Side-chain swaps in a minibinder against D,D-heptose 1,7-bisphosphate phosphatase

The target was D,D-heptose 1,7-bisphosphate phosphatase from the PVC group.

Target sequence: MDKPCIFFDRDGIVNESPGPGYVERWEDFHLQPGFVAALRTVAAKGYPAVIITNQQGVAKGLYSEEELAGIHGNMRAQLRAHGVDVLDIFQCTHFASDNCHCRKPKAGMFHDAAKKHGLDLLRSWMIGDSEKDVEAGRLAGCKTIRVCPLDEGTKAEFHVESMDEVAAILEKELKPCG

Starting binder: RYEGLSGPERRRALRRQAALEPFIPEMRPLEARLKSRVDFRGPESEEAFQDAFDAYYERRLRALMARLQ

Predicted starting complex, target first:
Amino acid sequence: MDKPCIFFDRDGIVNESPGPGYVERWEDFHLQPGFVAALRTVAAKGYPAVIITNQQGVAKGLYSEEELAGIHGNMRAQLRAHGVDVLDIFQCTHFASDNCHCRKPKAGMFHDAAKKHGLDLLRSWMIGDSEKDVEAGRLAGCKTIRVCPLDEGTKAEFHVESMDEVAAILEKELKPCG
Amino acid sequence: RYEGLSGPERRRALRRQAALEPFIPEMRPLEARLKSRVDFRGPESEEAFQDAFDAYYERRLRALMARLQ
Repeated sequence: MDKPCIFFDRDGIVNESPGPGYVERWEDFHLQPGFVAALRTVAAKGYPAVIITNQQGVAKGLYSEEELAGIHGNMRAQLRAHGVDVLDIFQCTHFASDNCHCRKPKAGMFHDAAKKHGLDLLRSWMIGDSEKDVEAGRLAGCKTIRVCPLDEGTKAEFHVESMDEVAAILEKELKPCG
Repeated sequence: RYEGLSGPERRRALRRQAALEPFIPEMRPLEARLKSRVDFRGPESEEAFQDAFDAYYERRLRALMARLQ
């Protein structure tokens, strides 16, 4: 039987937002304590977690796919040092104009994750910091949390100002998976 | 660095790297300068700027790479 999943954007959710730039090297990556807390709640409830990230910086030549894989390897090592992990990471490394199926707000990476891991998207969640994340999650059939200043409009079902608030929502809203 | 690539793949990768070396230092200050001129009225207008600049960046890079083939 397919399992529900908690999907997370990377930049601004897993790690501190690089602002207008990119995490091009490991030293630019700063894990957010709020994400670790959210991932602990997710794991305690029995849900797998998957990262879904647009990485146009690879298309722009700012870092390679190998360098991106290195960043993600170090990220997972930090997560494991906190006693948590993610099931998988899906990334889109295309330009927006490549008309690929994966770049958010399209839902292709969600469908790829569901096919690979037997996930039930209609019982899944997407947590992101931009409306592109919200739209991709909604197209995939997920419930949505947007992390952004409250004076921004969003179509997400939940709206919070920081990652520090996400664990509490998930604790309250997630039924034990099983 | 490029170990494991075929000969044609390695040559293409080296040409791309050579093109990017002067291109990225040109584009970073241009992006910063143009962004400093925009009065953003929220994150949606900042996102629109970023999308437009990334499209321009892509056009410039593809044109450069086409000349190197």

All structures and outcomes here were computed, and none was measured.

Candidate 1 was R28A+P43D+Q50M. Arg28, on the binder's first helix, formed a salt bridge with the target's Glu24. On its second helix, Pro43 lay against target Glu152, and Gln50 grazed target Pro20 and Lys60. This form was predicted to grip far less tightly than the start. No reliable pose emerged; losing the bridge and bringing an acid near Glu152 were both plausible causes.

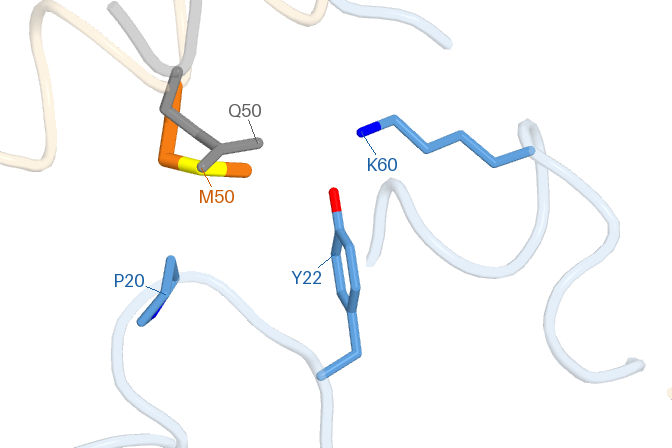
Q50M near target Pro20, Tyr22 and Lys60, with the old side chain gray, the new one orange and target residues blue. In every panel, a dashed line is a polar contact in that particular model; the text counts only contacts that most of the models share.

Candidate 2, R28M+Q50W+D54Y, changed Arg28 and Gln50 along with second-helix Asp54, which hydrogen-bonded to target Gln56 and paired with target Lys60. The swaps made for a much worse predicted binder. Its placement was uncertain, perhaps because neutral side chains could sustain neither salt bridge.

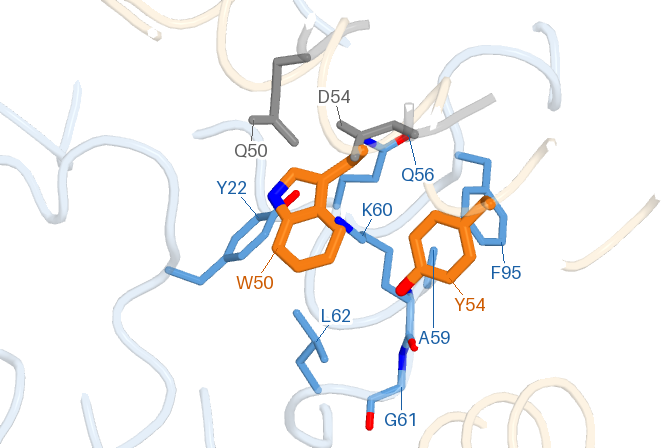
D54Y and Q50W overlaid on the earlier pose, near target Tyr22, Gln56, Lys60 and Phe95.

Candidate 3 was P43N+D51Y+Y57S, all on the second helix. Pro43 met target Glu152, Asp51 paired with target Lys132, and Tyr57 rested on target Lys60 and Phe95 while hydrogen-bonding to the Lys60 backbone. Predicted affinity fell steeply. No dependable complex formed, possibly for want of the charge pair and the ring.

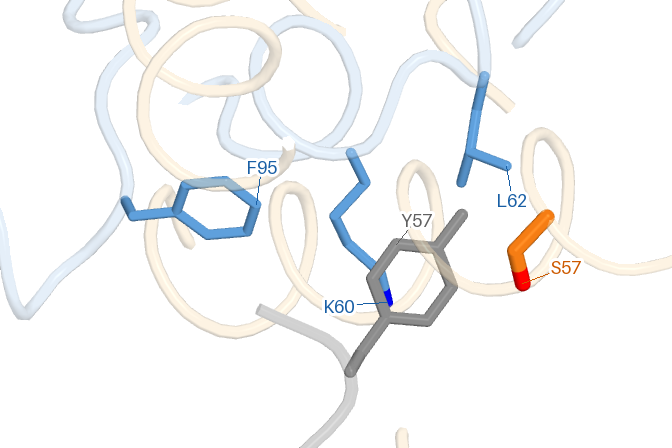
Y57S overlaid on the earlier pose, near target Lys60, Leu62 and Phe95.

Candidate 4 was R16Q+L20I+R28Q. Besides Arg28, it replaced first-helix Arg16, hydrogen-bonded to the backbone of target Ala59, and Leu20, which lay on target Gly61. Modelled recognition was far poorer. The pose was unresolved, with the lost charge at 28 one suspect.

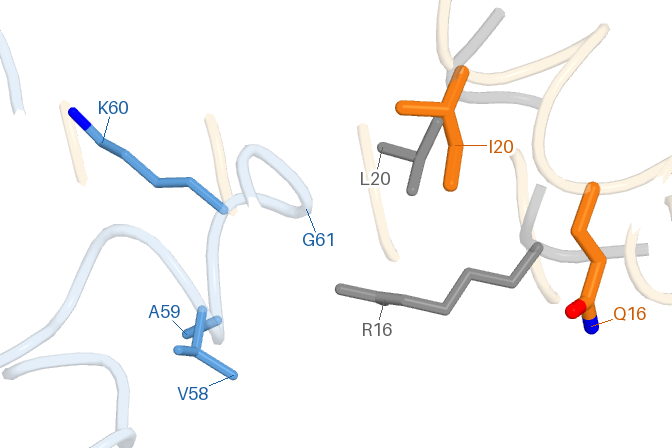
R16Q and L20I near target Val58, Ala59, Lys60 and Gly61.

Candidate 5 was R1K+Q17E+K35Y. Terminal Arg1 and first-helix Gln17 had no lasting contacts, while Lys35, further along that helix, leaned on target Pro20. On this prediction, binding would be stronger, and the candidate became the incumbent. Tyr35 stayed on Pro20, Lys1 brushed target Glu66, and Glu17 remained free. Binder Arg16 gained a hydrogen bond to the target's Val58 backbone, and Asp54 one to target Tyr22. Aromatic rings stack well on proline, which may have helped, though the swap was never isolated.

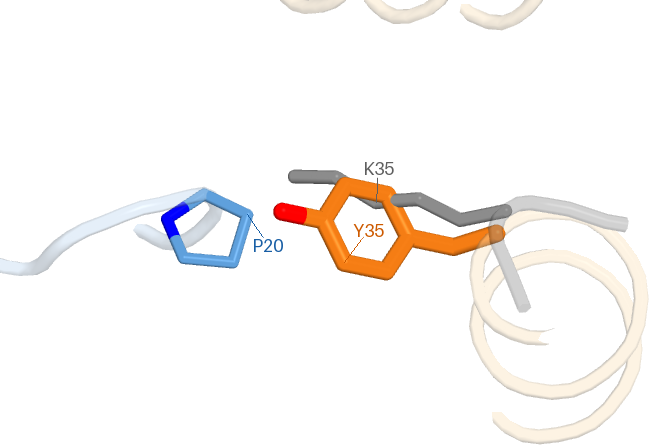
K35Y beside target Pro20.

Candidate 6 was P22A+E26R+P43S. First-helix Pro22 and Glu26 had no steady partners, and Pro43 still sat against target Glu152. This form was predicted to grip more tightly and became the incumbent. Ser43 hydrogen-bonded to target Arg146 and Glu152, reaching the latter through its backbone too, which proline cannot do as a donor. Ala22 and Arg26 made no steady contact, and Arg16 lost its bonds to the target backbone. The serine's bonds, or a steadier helix without Pro22, could have explained the gain.

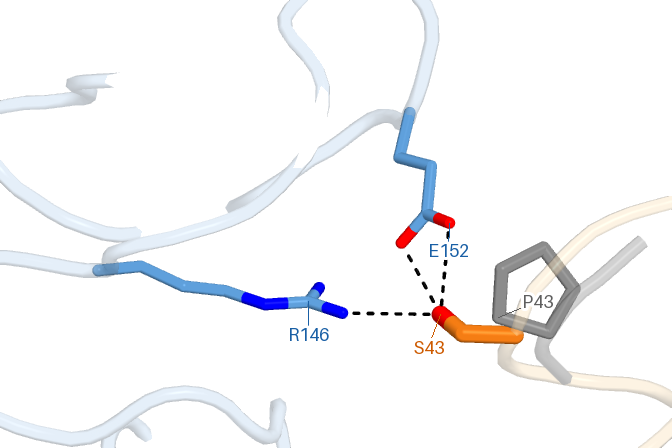
P43S beside target Arg146 and Glu152.

Candidate 7, R28L+D54R+E58D, changed Arg28, Asp54 and second-helix Glu58, which lay on target Phe95 and hydrogen-bonded to target Ser97, close to the like-charged Asp98. The swaps made for a far worse binder in the model. It had no trustworthy pose; an arginine facing target Lys60 would probably have been repelled.

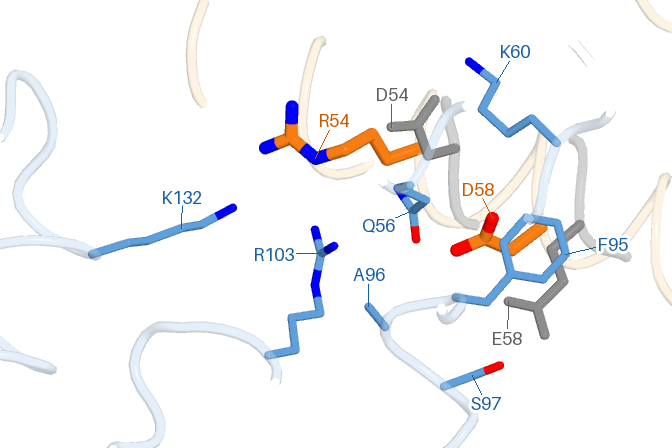
D54R and E58D overlaid on the earlier pose, near target Gln56, Lys60, Phe95 and Ser97.

Candidate 8 was L20F+D54G+E58Y, replacing the binder's contacts with target Gly61, Lys60 and Ser97, respectively. The predicted loss of affinity was large. Phe20 packed against target Lys60 and Gly61, and Tyr58 against Phe95 and Ser97, but Gly54 only skimmed the surface. Binder Glu31 paired with Lys60, Ile24 shifted from target Leu62 to Gly61, and Ser43 let go of Glu152. New packing apparently could not repay the lost polar bonds.

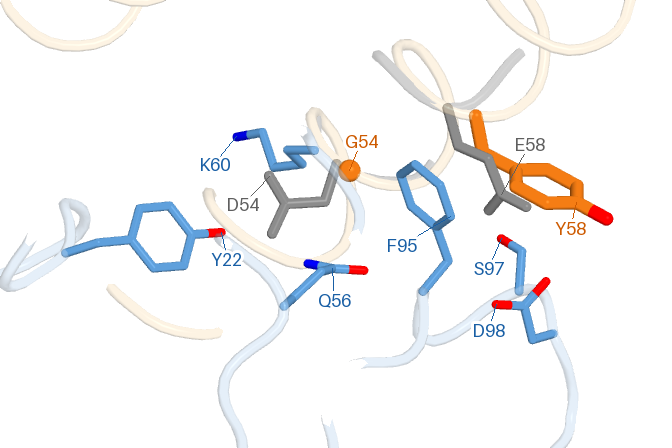
E58Y and D54G near target Tyr22, Gln56, Lys60, Phe95 and Ser97.

Candidate 9 was Y35L+E47F+E58F. Tyr35 covered target Pro20, second-helix Glu47 hydrogen-bonded to target Ser130, and Glu58 to target Ser97. Predicted recognition was much poorer. The binder found no convincing position, perhaps because phenylalanines could not supply those hydrogen bonds.

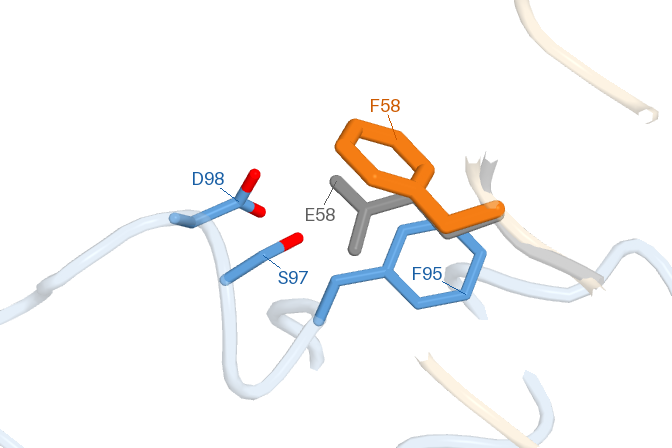
E58F near target Phe95, Ser97 and Asp98.

Candidate 10 was S43Q+E47Q+Y57D. Ser43 held target Arg146 and Glu152, Glu47 held Ser130, and Tyr57 lay along Lys60. On this prediction, binding would be far weaker. With no credible pose, the longer side chain at 43 and the missing ring at 57 were only possible explanations.

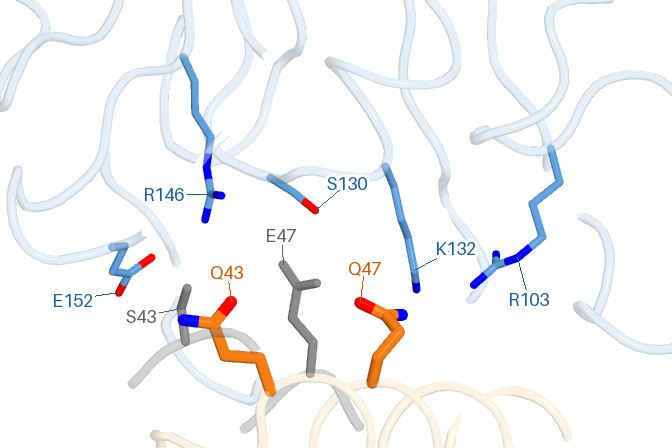
S43Q and E47Q overlaid on the earlier pose, near target Ser130, Lys132, Arg146 and Glu152.

Candidate 11, S43T+E47M+Y57F, altered the same positions and contacts. This form was predicted to grip much less tightly. Thr43 kept target Glu152 but not Arg146, which paired with binder Glu44 instead. Met47 settled on target Asp129 and Ser130, and binder Leu20 left target Gly61. Phe57 still packed on target Lys60 but lacked the hydroxyl to bond its backbone, suggesting that a ring alone might not suffice.

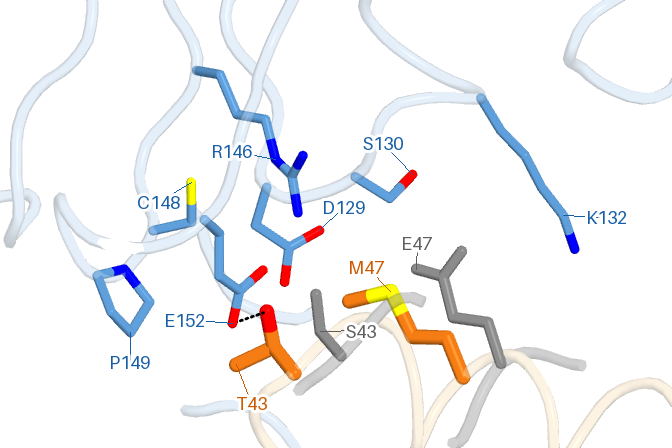
S43T and E47M near target Asp129, Ser130, Arg146 and Glu152.

Candidate 12 was R28Y+D51E+Q69E. Arg28 and Asp51 bridged to target Glu24 and Lys132, and terminal Gln69 was free. The swaps made for a far worse predicted binder. Glu51 kept its bridge and Glu69 stayed free, but Tyr28 offered Glu24 only a hydrogen bond, probably a poor substitute for charge. Tyr35 also left target Pro20, and Asp54 left target Tyr22.

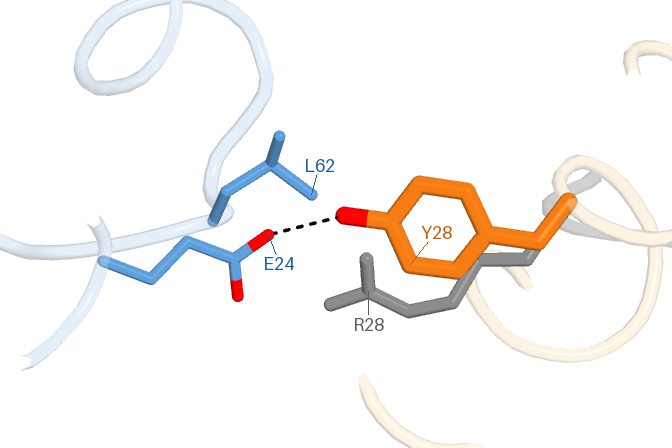
R28Y near target Glu24 and Leu62.

Candidate 13 was L20V+R28E+E44R. Leu20 lay on target Gly61, Arg28 paired with target Glu24, and second-helix Glu44 grazed target Glu131. Computed affinity dropped sharply. Val20 kept its contact and Arg44 had none, while Glu28 sat close to Glu24, making repulsion the likeliest cause.

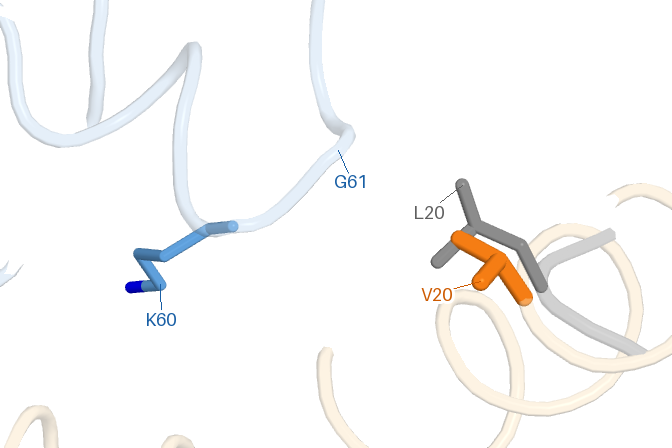
L20V near target Lys60 and Gly61.

Candidate 14 was I24V+E47D+E58Q. First-helix Ile24 rested on target Leu62, while Glu47 and Glu58 bonded to target Ser130 and Ser97. Modelled recognition was poorer. Gln58 kept Phe95 and Ser97 and traded the like-charge encounter with Asp98 for a hydrogen bond. However, Val24 moved to target Gly61, Asp47 lost its partner, and Asp54 lost target Tyr22, although binder Glu31 gained a bridge to Lys60. The shortened side chains may have outweighed any benefit at 58.

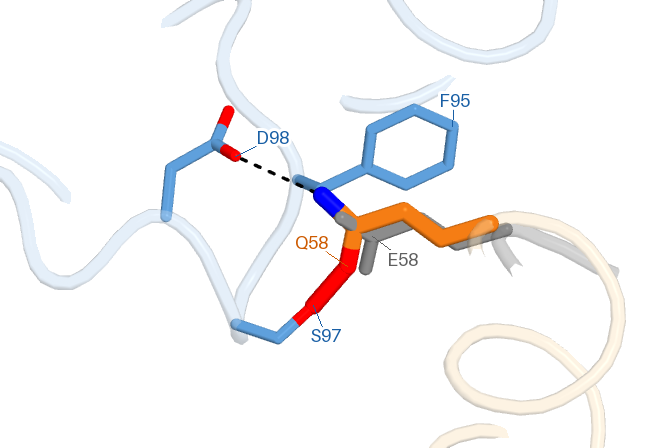
E58Q near target Phe95, Ser97 and Asp98.

Candidate 15 was E21K+P25A+D39E. First-helix Glu21 and Pro25 and loop residue Asp39 had no steady target contacts. On this prediction, binding would be stronger, and the candidate became the incumbent. The new residues made none either, while Leu20 lost target Gly61 and Glu47 lost target Ser130. Contacts did not explain the gain; removing a helical proline might have steadied the fold.

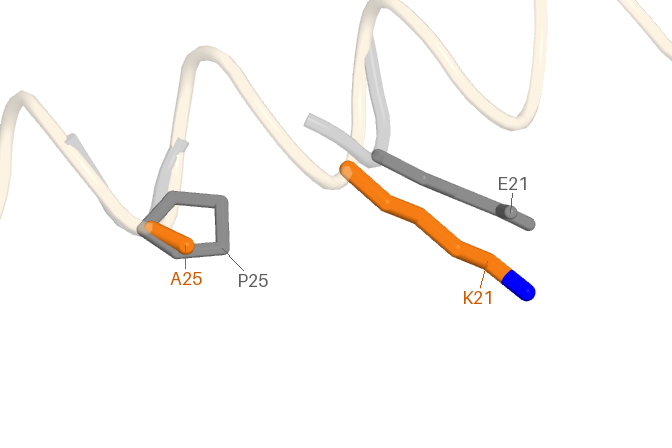
E21K and P25A, with no target residue near enough to draw.

Candidate 16 was R28H+G42R+D54I. Arg28 and Asp54 still bridged to target Glu24 and Lys60, and loop residue Gly42 brushed target Glu152. This form was predicted to grip far less tightly. No firm pose appeared, plausibly because isoleucine and a largely neutral histidine could not maintain the bridges.

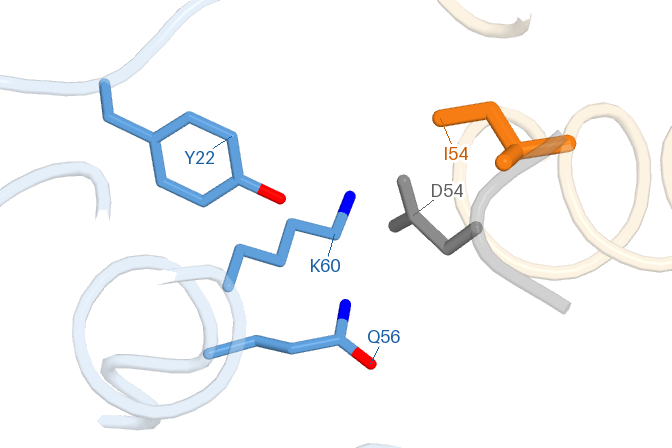
D54I near target Tyr22, Gln56 and Lys60.

Candidate 17 was R16Q+E44R+L68V. In the incumbent, Arg16, Glu44 and second-helix Leu68 all lacked steady contacts. The swaps left the binder about unchanged in predicted affinity, and the incumbent stayed. The replacements also made no steady contact, which probably explained the tolerance, and Asp54 added packing against target Gln56.

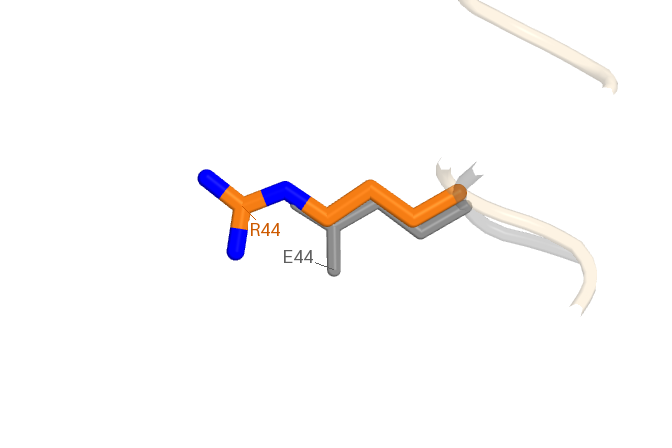
E44R, with no target residue near enough to draw.

The best design was candidate 15, carrying R1K+Q17E+K35Y, P22A+E26R+P43S and E21K+P25A+D39E. It was predicted to bind far better than the start, with a confidently modelled interface.

Final binder: KYEGLSGPERRRALRREAALKAFIARMRPLEARLYSRVEFRGSESEEAFQDAFDAYYERRLRALMARLQ

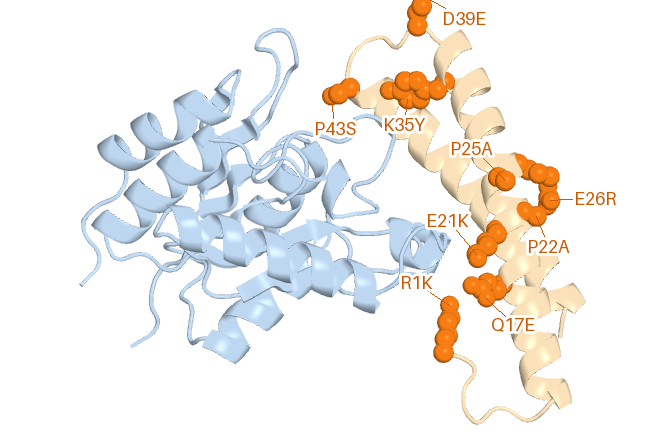
The final complex, with the target pale blue, the binder pale orange and side chains that differ from the start as orange spheres.

The predictions favored complementary charges: binder Arg28 against target Glu24, and Asp54 against target Lys60 and Gln56. Every candidate replacing either fared far worse, though always with other swaps present. Asp51 and Arg62 supplied further bridges, to target Lys132 and Asp98.

They also favored a small hydroxyl, Ser43, at target Arg146 and Glu152, and Tyr57, with both ring and hydroxyl, at target Lys60 and Phe95. Binder Tyr35 covered target Pro20, Ile24 met Leu62, and Leu61 lay on Lys60 and Phe95. Glu58 bonded to target Ser97 despite the nearby Asp98, and no candidate replacing it improved.

The changes to avoid, on these predictions, were neutralizing or reversing the paired charges, trading polar contacts for hydrophobic bulk, and shortening side chains that reached the target. Positions away from the interface appeared more forgiving, and both candidates that replaced a first-helix proline with alanine were predicted to bind better.